# Minibinder design against a 1,4-alpha-glucan branching enzyme

The target was a 1,4-alpha-glucan branching enzyme from Planctomycetota, possibly a single domain of it.

Target sequence: MSRTKTRRSVTKPVTKSKSTSKRTTDHKEIMKWAENRGGQPAAVKRTRGSKETGLIRIDFPGYSGSKSLEHISWDDFFKKFDKSKLQLVYQDKTKDGKKSRFNRLVKIKK

Starting binder sequence: SEYEVLEGYYSFRDNYPEEFEKIKKSKKPKKELLKLFKKFRKESPFDYPEEILIEILRLALKEVLQ

This is the structural model for those sequences.
Amino acid sequence: MSRTKTRRSVTKPVTKSKSTSKRTTDHKEIMKWAENRGGQPAAVKRTRGSKETGLIRIDFPGYSGSKSLEHISWDDFFKKFDKSKLQLVYQDKTKDGKKSRFNRLVKIKK
Amino acid sequence: SEYEVLEGYYSFRDNYPEEFEKIKKSKKPKKELLKLFKKFRKESPFDYPEEILIEILRLALKEVLQ
Repeated sequence: MSRTKTRRSVTKPVTKSKSTSKRTTDHKEIMKWAENRGGQPAAVKRTRGSKETGLIRIDFPGYSGSKSLEHISWDDFFKKFDKSKLQLVYQDKTKDGKKSRFNRLVKIKK
Repeated sequence: SEYEVLEGYYSFRDNYPEEFEKIKKSKKPKKELLKLFKKFRKESPFDYPEEILIEILRLALKEVLQ
């Protein structure tokens, strides 16, 4: 019987999500993350209608911009975000240590 | 779905913008894009079904080959 605490627990660390993926529904957190990377709220044009915001995403202009996206207000973005029961899954830094622009809007699972 | 393809494609472009511009001017854009796509698959925190990956690559090829 060991009386000394053995430090050799090989149980899997639960910090596998340390791959820097984070999830949030907090509007302020999302705005800060996006704006710190030059991101702007947008919607896919062909999914928009007179009373329909359409499919939302965060747009990172700077290299070619997309003709398929239309910039919208954060208010409209978050109205759709909340109504669609979305969360943002995002990465803070890439493996190279740069600010990451990896993100995905996914439905919150029940 | 088409929206998952678009999300993946924009993820690819948004995170490697300088590399995309260099590839457009390259003598071997297909070869260089495939190398970049492998890097994207390793670095992205997201997994995509194989059929979605094929469509993401197709859109990226269309862009760099014009």

All structures and binding outcomes described here were predicted by computation rather than measured.

Candidate 1. P17W was predicted to be harmful compared with the parent (the best design so far, here the starting binder). P17, in the binder's second helix, had rested against target Y63. Tryptophan kept that contact and also reached target G62, while binder R13 gained a hydrogen bond to Y63. The added contacts did not explain the outcome, although a small, rigid proline may suit the start of this helix better than a bulky ring. The change was dropped.

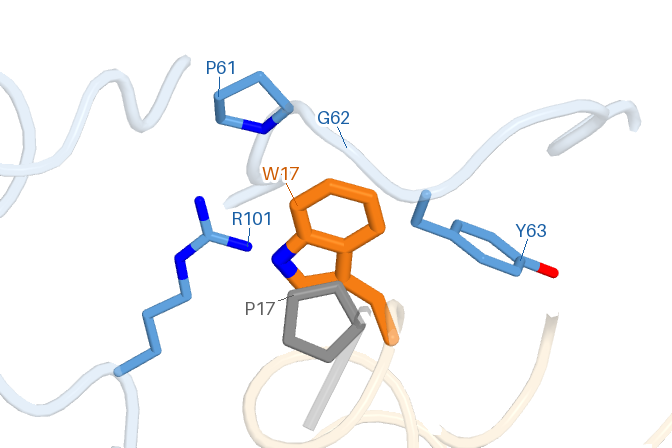
P17W near target G62 and Y63, with the old side chain in gray, the new one in orange and target residues in blue. Each close-up shows one of several predicted models, with close polar atoms joined by dashes; the description keeps to bonds found in a majority of the models.

Candidate 2. With Y3M/F46N, predicted binding was much weaker, and the binder could no longer be placed on the target with confidence. In the parent, Y3 in the first helix had touched target L55, and F46, in the loop after the third helix, had lain against target V89, F102, N103 and R104. A small, polar asparagine would be a poor substitute for a phenyl ring on that partly hydrophobic patch. However, Y3 lost its ring at the same time, so neither change could be blamed alone. The parent was kept.

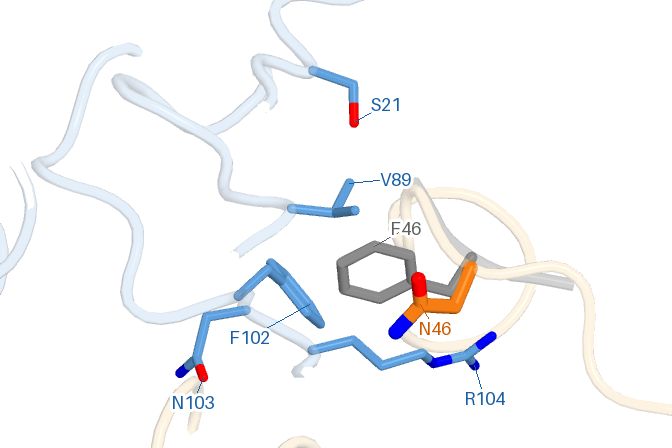
F46N laid onto the parent's pose, with target V89, F102, N103 and R104.

Candidate 3. S11I/N15F was predicted to be very harmful and gave no reliable binding pose. Both positions lay in the binder's first helix. S11 had only grazed target R57 and F102, whereas N15 had nestled against target R101 and F102 and hydrogen-bonded to the R101 backbone. A phenylalanine side chain cannot make that bond, and either larger residue may have crowded the target loop. Neither was carried forward.

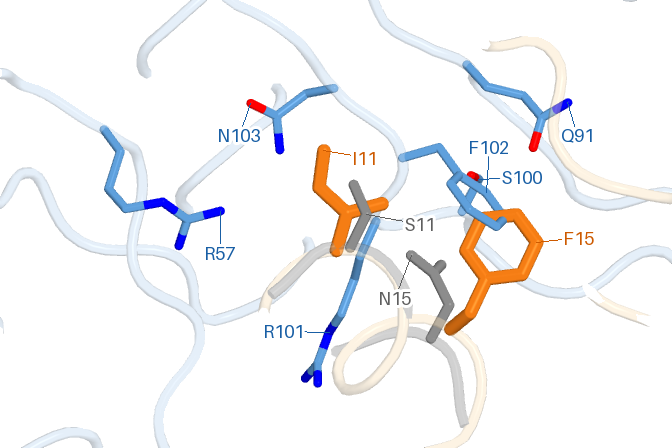
S11I/N15F superimposed on the parent's pose, near target R57, R101 and F102.

Candidate 4. Predicted binding was also far weaker with S11G/N15D, again without a trustworthy pose. Extra bulk could not have been the cause here. Aspartate is about the size of asparagine but carries a charge and lacks the amide hydrogen bond donor, so it may have failed to pair with the backbone of target R101. Glycine at binder position 11 could also have loosened the helix. The parent remained in place.

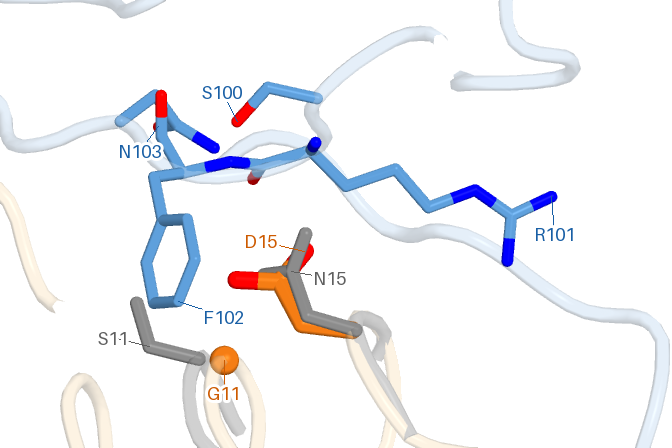
S11G/N15D placed in the parent's pose, beside target S100, R101, F102 and N103.

Candidate 5. E7V/D14G weakened predicted binding. Both acidic residues, on the binder's first helix, had formed salt bridges with target R57. V7 still touched R57 but could not pair with its charge. G14 kept the backbone hydrogen bond to target R101 while losing the salt bridge and the contact with target F60. A new contact between binder Y10 and target Y63 did not compensate. Removing the negative charge around R57 was a likely cause, though the share of each change was unknown. Both were discarded.

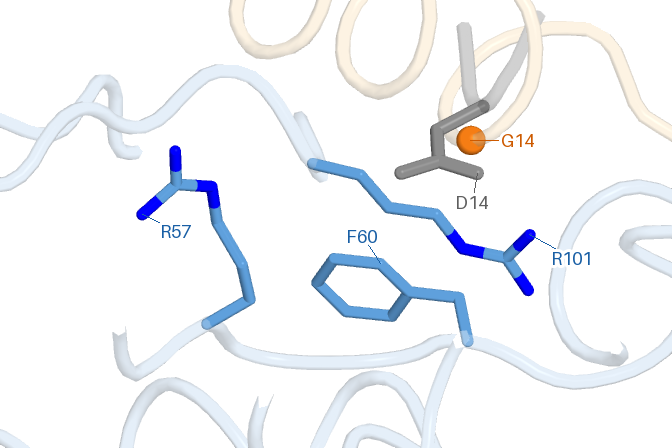
D14G with target R57, F60 and R101.

Candidate 6. E55R was predicted to be harmless, with binding about the same as the parent's. Neither glutamate nor arginine at this position in the binder's fourth helix made steady contact with the target, which probably explained why reversing the charge mattered so little. The parent kept E55.

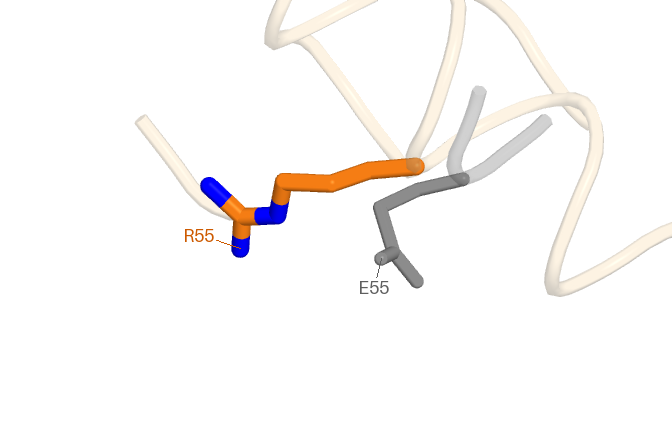
E55R, with no target residue close enough to be drawn.

Candidate 7. For F46Y/D47E, predicted binding was weaker. Tyrosine preserved the binder loop's packing against target V89, F102, N103 and R104 and added hydrogen bonds to the backbone of V89, N103 and R104. Next to it, D47 had brushed target R104, while E47 had no lasting contact. Elsewhere, binder P17 reached target G62, binder E21 bonded to the backbone of target S64, and binder E63 bonded to target Y63. These gains left the outcome unexplained, though burying a hydroxyl can cost more than its hydrogen bonds return. The pair was not adopted.

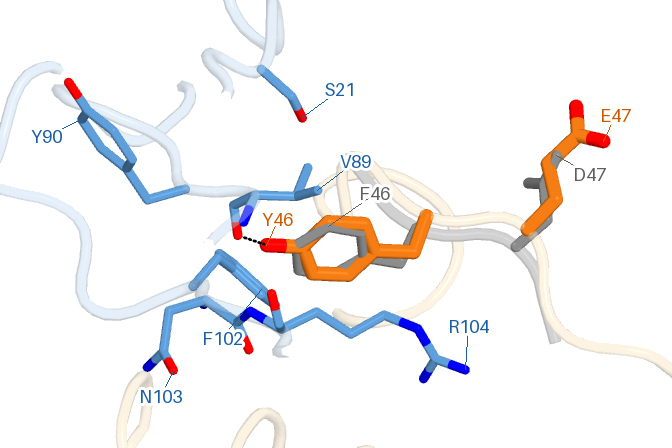
F46Y/D47E near target V89, F102, N103 and R104.

Candidate 8. F20L was predicted to be helpful. F20, in the binder's second helix, had made no consistent contact with the target, but leucine settled against target Y63. Along the same helix, P17 gained contact with target G62, and E21 met target S64 and hydrogen-bonded to its backbone. The smaller hydrophobic side chain may have let this helix sit more snugly against the target loop. Similar P17 and E21 contacts had appeared in candidate 7, so the fit of leucine itself was the more distinctive feature. This candidate became the parent.

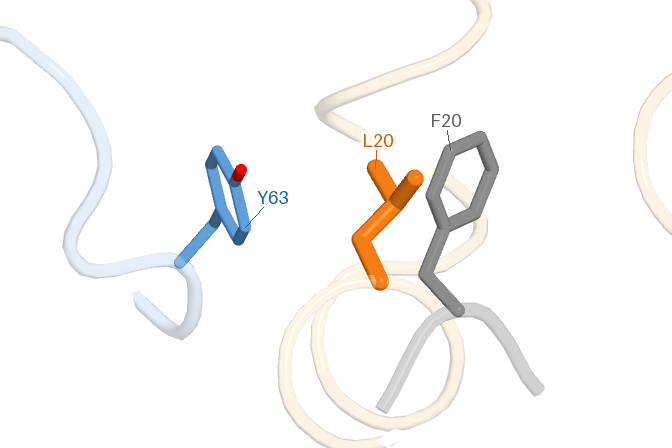
F20L beside target Y63.

Candidate 9. Predicted binding was stronger with K42R/D47R. In this parent, K42 at the end of the third helix had no steady partner, and arginine there only skimmed target K95. In the following loop, D47 had touched target K16, whereas R47 made slight contact with target R104. The clearer gains were farther away: binder R13 came against target G65, and binder K24 hydrogen-bonded to target S64. The new arginines' own contacts did not account for the improvement, and neither was tried alone. Both joined F20L in the new parent.

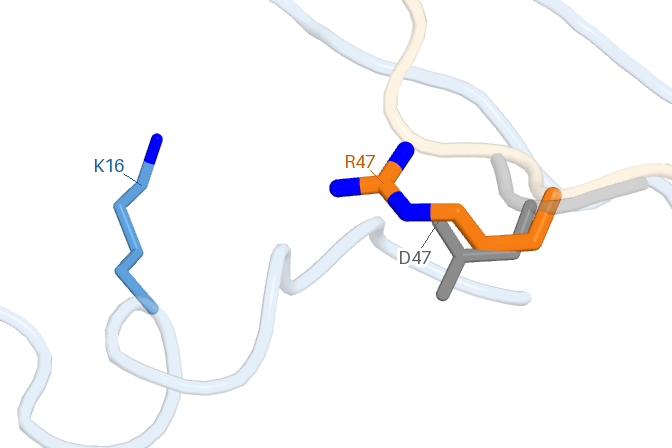
D47R with target K16.

Candidate 10. E63D strengthened predicted binding. Binder E63, in the fourth helix, had stretched across target Y63 and G65 and hydrogen-bonded to the side chain and backbone of target S66. Aspartate gave up the G65 and S66 contacts, stayed against Y63 and formed a hydrogen bond to it. The shorter side chain may have held the same charge in a better place, with less flexibility to lose on binding. E63D was carried forward along with F20L/K42R/D47R.

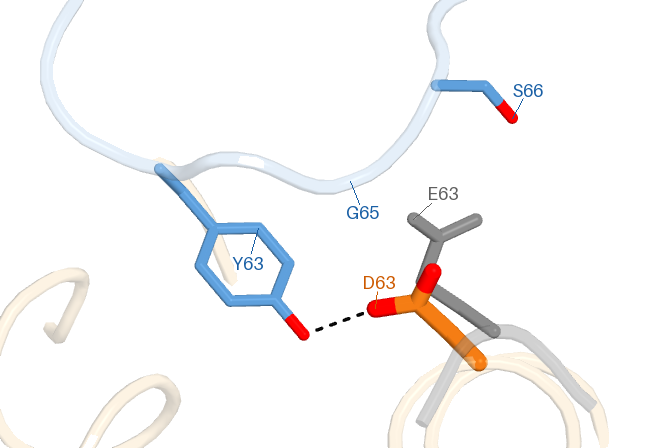
E63D near target Y63, G65 and S66.

Candidate 11. V64I left predicted binding essentially unchanged. Valine and isoleucine, near the end of the binder's fourth helix, each made only glancing contact with target Y63. The extra methyl group apparently found nothing useful to fill at this edge of the interface, and V64 was retained.

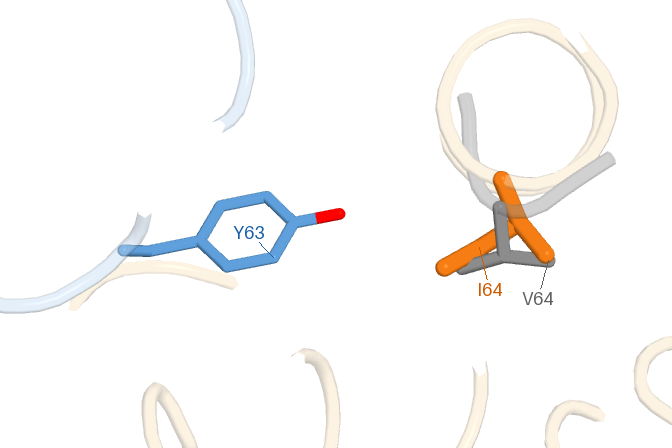
V64I next to target Y63.

Candidate 12. I56V/D63E was predicted to be harmful. Binder position 56, in the fourth helix, had no regular target contact with either residue. The restored glutamate reached target G65 and S66 again and still bonded to target Y63, but binder R13 lost its packing on G65 and binder Y16 lost contact with target F102. The longer acid may have competed with R13 for the same stretch of loop. This agreed with the preference for aspartate in candidate 10, although I56V could have contributed through the binder's own packing. The parent stood.

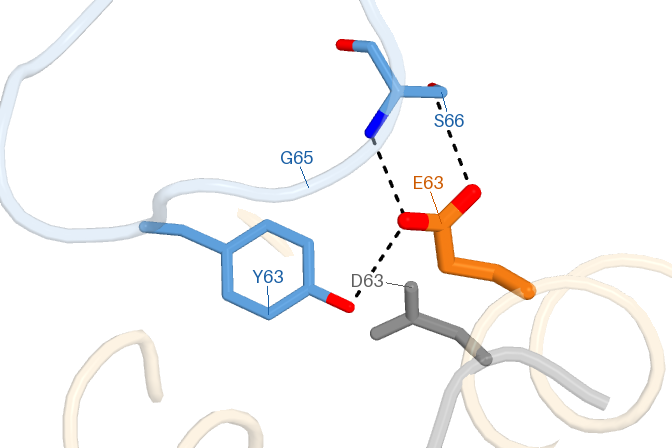
D63E with target Y63, G65 and S66.

Candidate 13. N15W made predicted binding far weaker, and no dependable pose remained. In this parent, binder N15 had fitted against target R101 and F102 and hydrogen-bonded to the backbone of both. Because the change came alone, it showed that replacing N15 could be enough to disrupt the modelled complex. Together with the phenylalanine and aspartate variants, it suggested that the site needed both the compact size and the neutral amide of asparagine. N15 was kept.

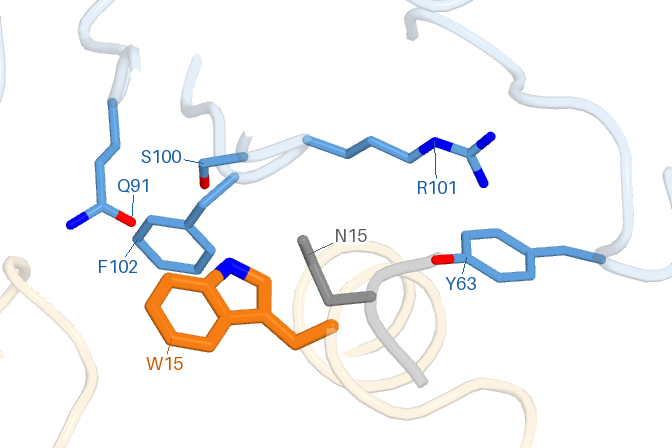
N15W laid onto the parent's pose, near target S100, R101 and F102.

Candidate 14. D14N was predicted to be strongly harmful. Asparagine in the binder's first helix kept the contact with target F60 and the backbone hydrogen bond to target R101, but lost the salt bridge to target R57. It also removed a close approach between like charges with target D59, which evidently did not offset the loss. Since the shape barely changed, the charge pairing with R57 was probably what mattered. That fitted candidate 5, though the contacts did not explain why the penalty was larger here. The change was rejected.

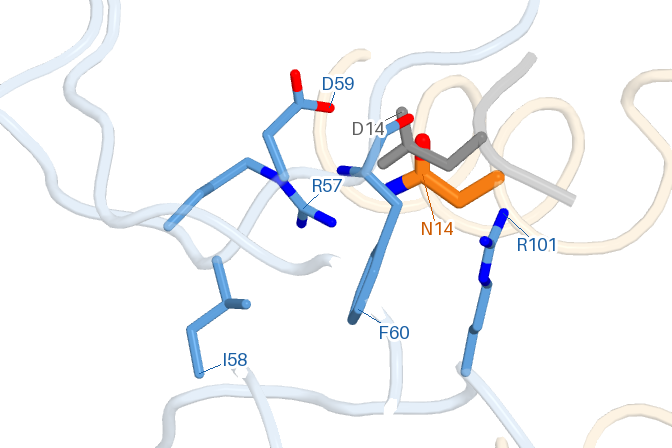
D14N among target R57, D59, F60 and R101.

Candidate 15. Y10A/R13Q was predicted to be harmless overall. In the binder's first helix, Y10 had lain against target R57 and L69 and bonded to the backbone of S68. R13 had covered target Y63 and G65 and bonded to the backbone of G65 and S66. In the variant the pose shifted, with A10 touching Y63 and Q13 hydrogen-bonding to target S64. Binder Y3 gained a backbone hydrogen bond to R57, and binder Y48 met target R104. Meanwhile, binder E7 lost its packing on R104, P17 left target G62, and D14 moved away from target D59. The rearrangement seemed to trade one set of contacts for a comparable one, and the parent was retained.

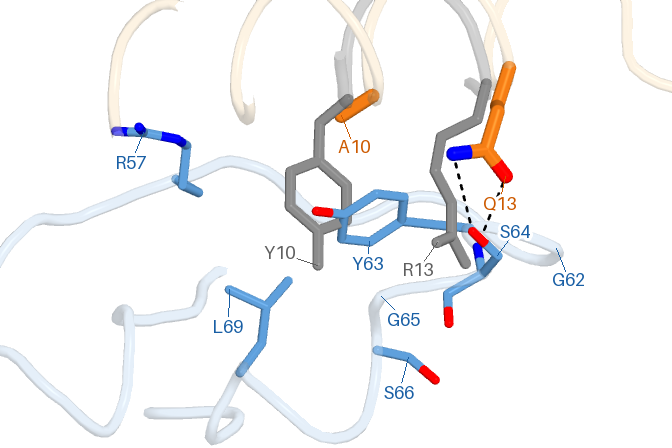
Y10A/R13Q near target R57, Y63, S64, G65, S66 and L69.

Candidate 16. With E43R, predicted binding was weaker. Binder E43, at the end of the third helix, had sat close to the like-charged target D96, and arginine turned that pairing into a salt bridge. However, binder E7 exchanged its packing and salt bridge with target R104 for a salt bridge with target R57, and binder Y16 lost contact with target F102. The local gain may have come at the expense of the fit elsewhere. E43 stayed.

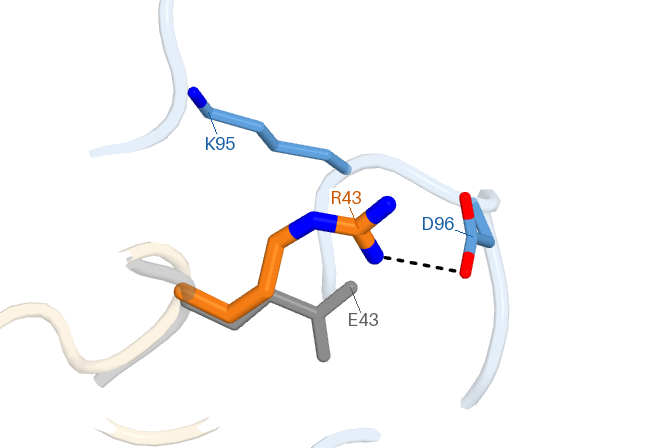
E43R beside target K95 and D96.

The best design overall was candidate 10, which carried F20L/K42R/D47R/E63D. Its predicted binding was far stronger than that of the starting binder, and its interface was modelled with confidence.

Final binder sequence: SEYEVLEGYYSFRDNYPEELEKIKKSKKPKKELLKLFKKFRRESPFRYPEEILIEILRLALKDVLQ

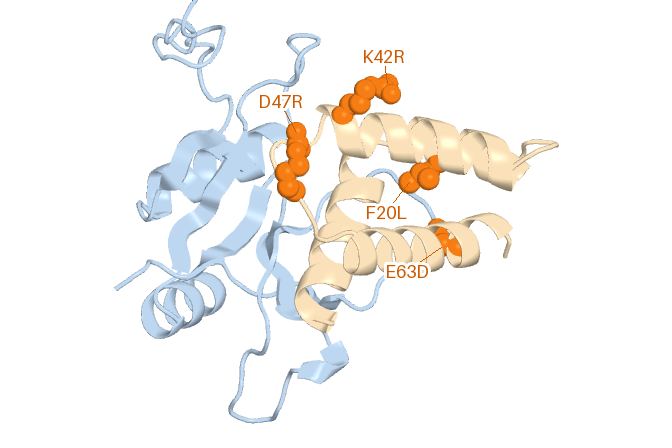
The final complex, with the target in pale blue, the binder in pale orange and the side chains that differ from the start as orange spheres.

Against this target, the predictions favored a negatively charged aspartate at binder position 14, paired with target R57, and a compact, neutral asparagine at position 15, bonded to the backbone of target R101 and F102. Binder Y16, F40, S44, P45 and F46 also gathered around F102. Phenylalanine remained the preferred residue at position 46, although its replacements were tried only alongside other changes. Around target Y63, the predictions favored modest side chains on the binder: proline at 17, leucine at 20 and aspartate at 63, with E21 and K24 bonding to target S64. Arginines at binder positions 42 and 47 were favored as a pair, while E55R, V64I and Y10A/R13Q were tolerated without benefit.

The predictions argued against neutralizing binder D14, putting bulk or negative charge at position 15, and placing large aromatic residues at 17 or 20. They also argued against judging a change by its new contacts alone, since P17W, F46Y/D47E and E43R each added attractive interactions and still weakened predicted binding.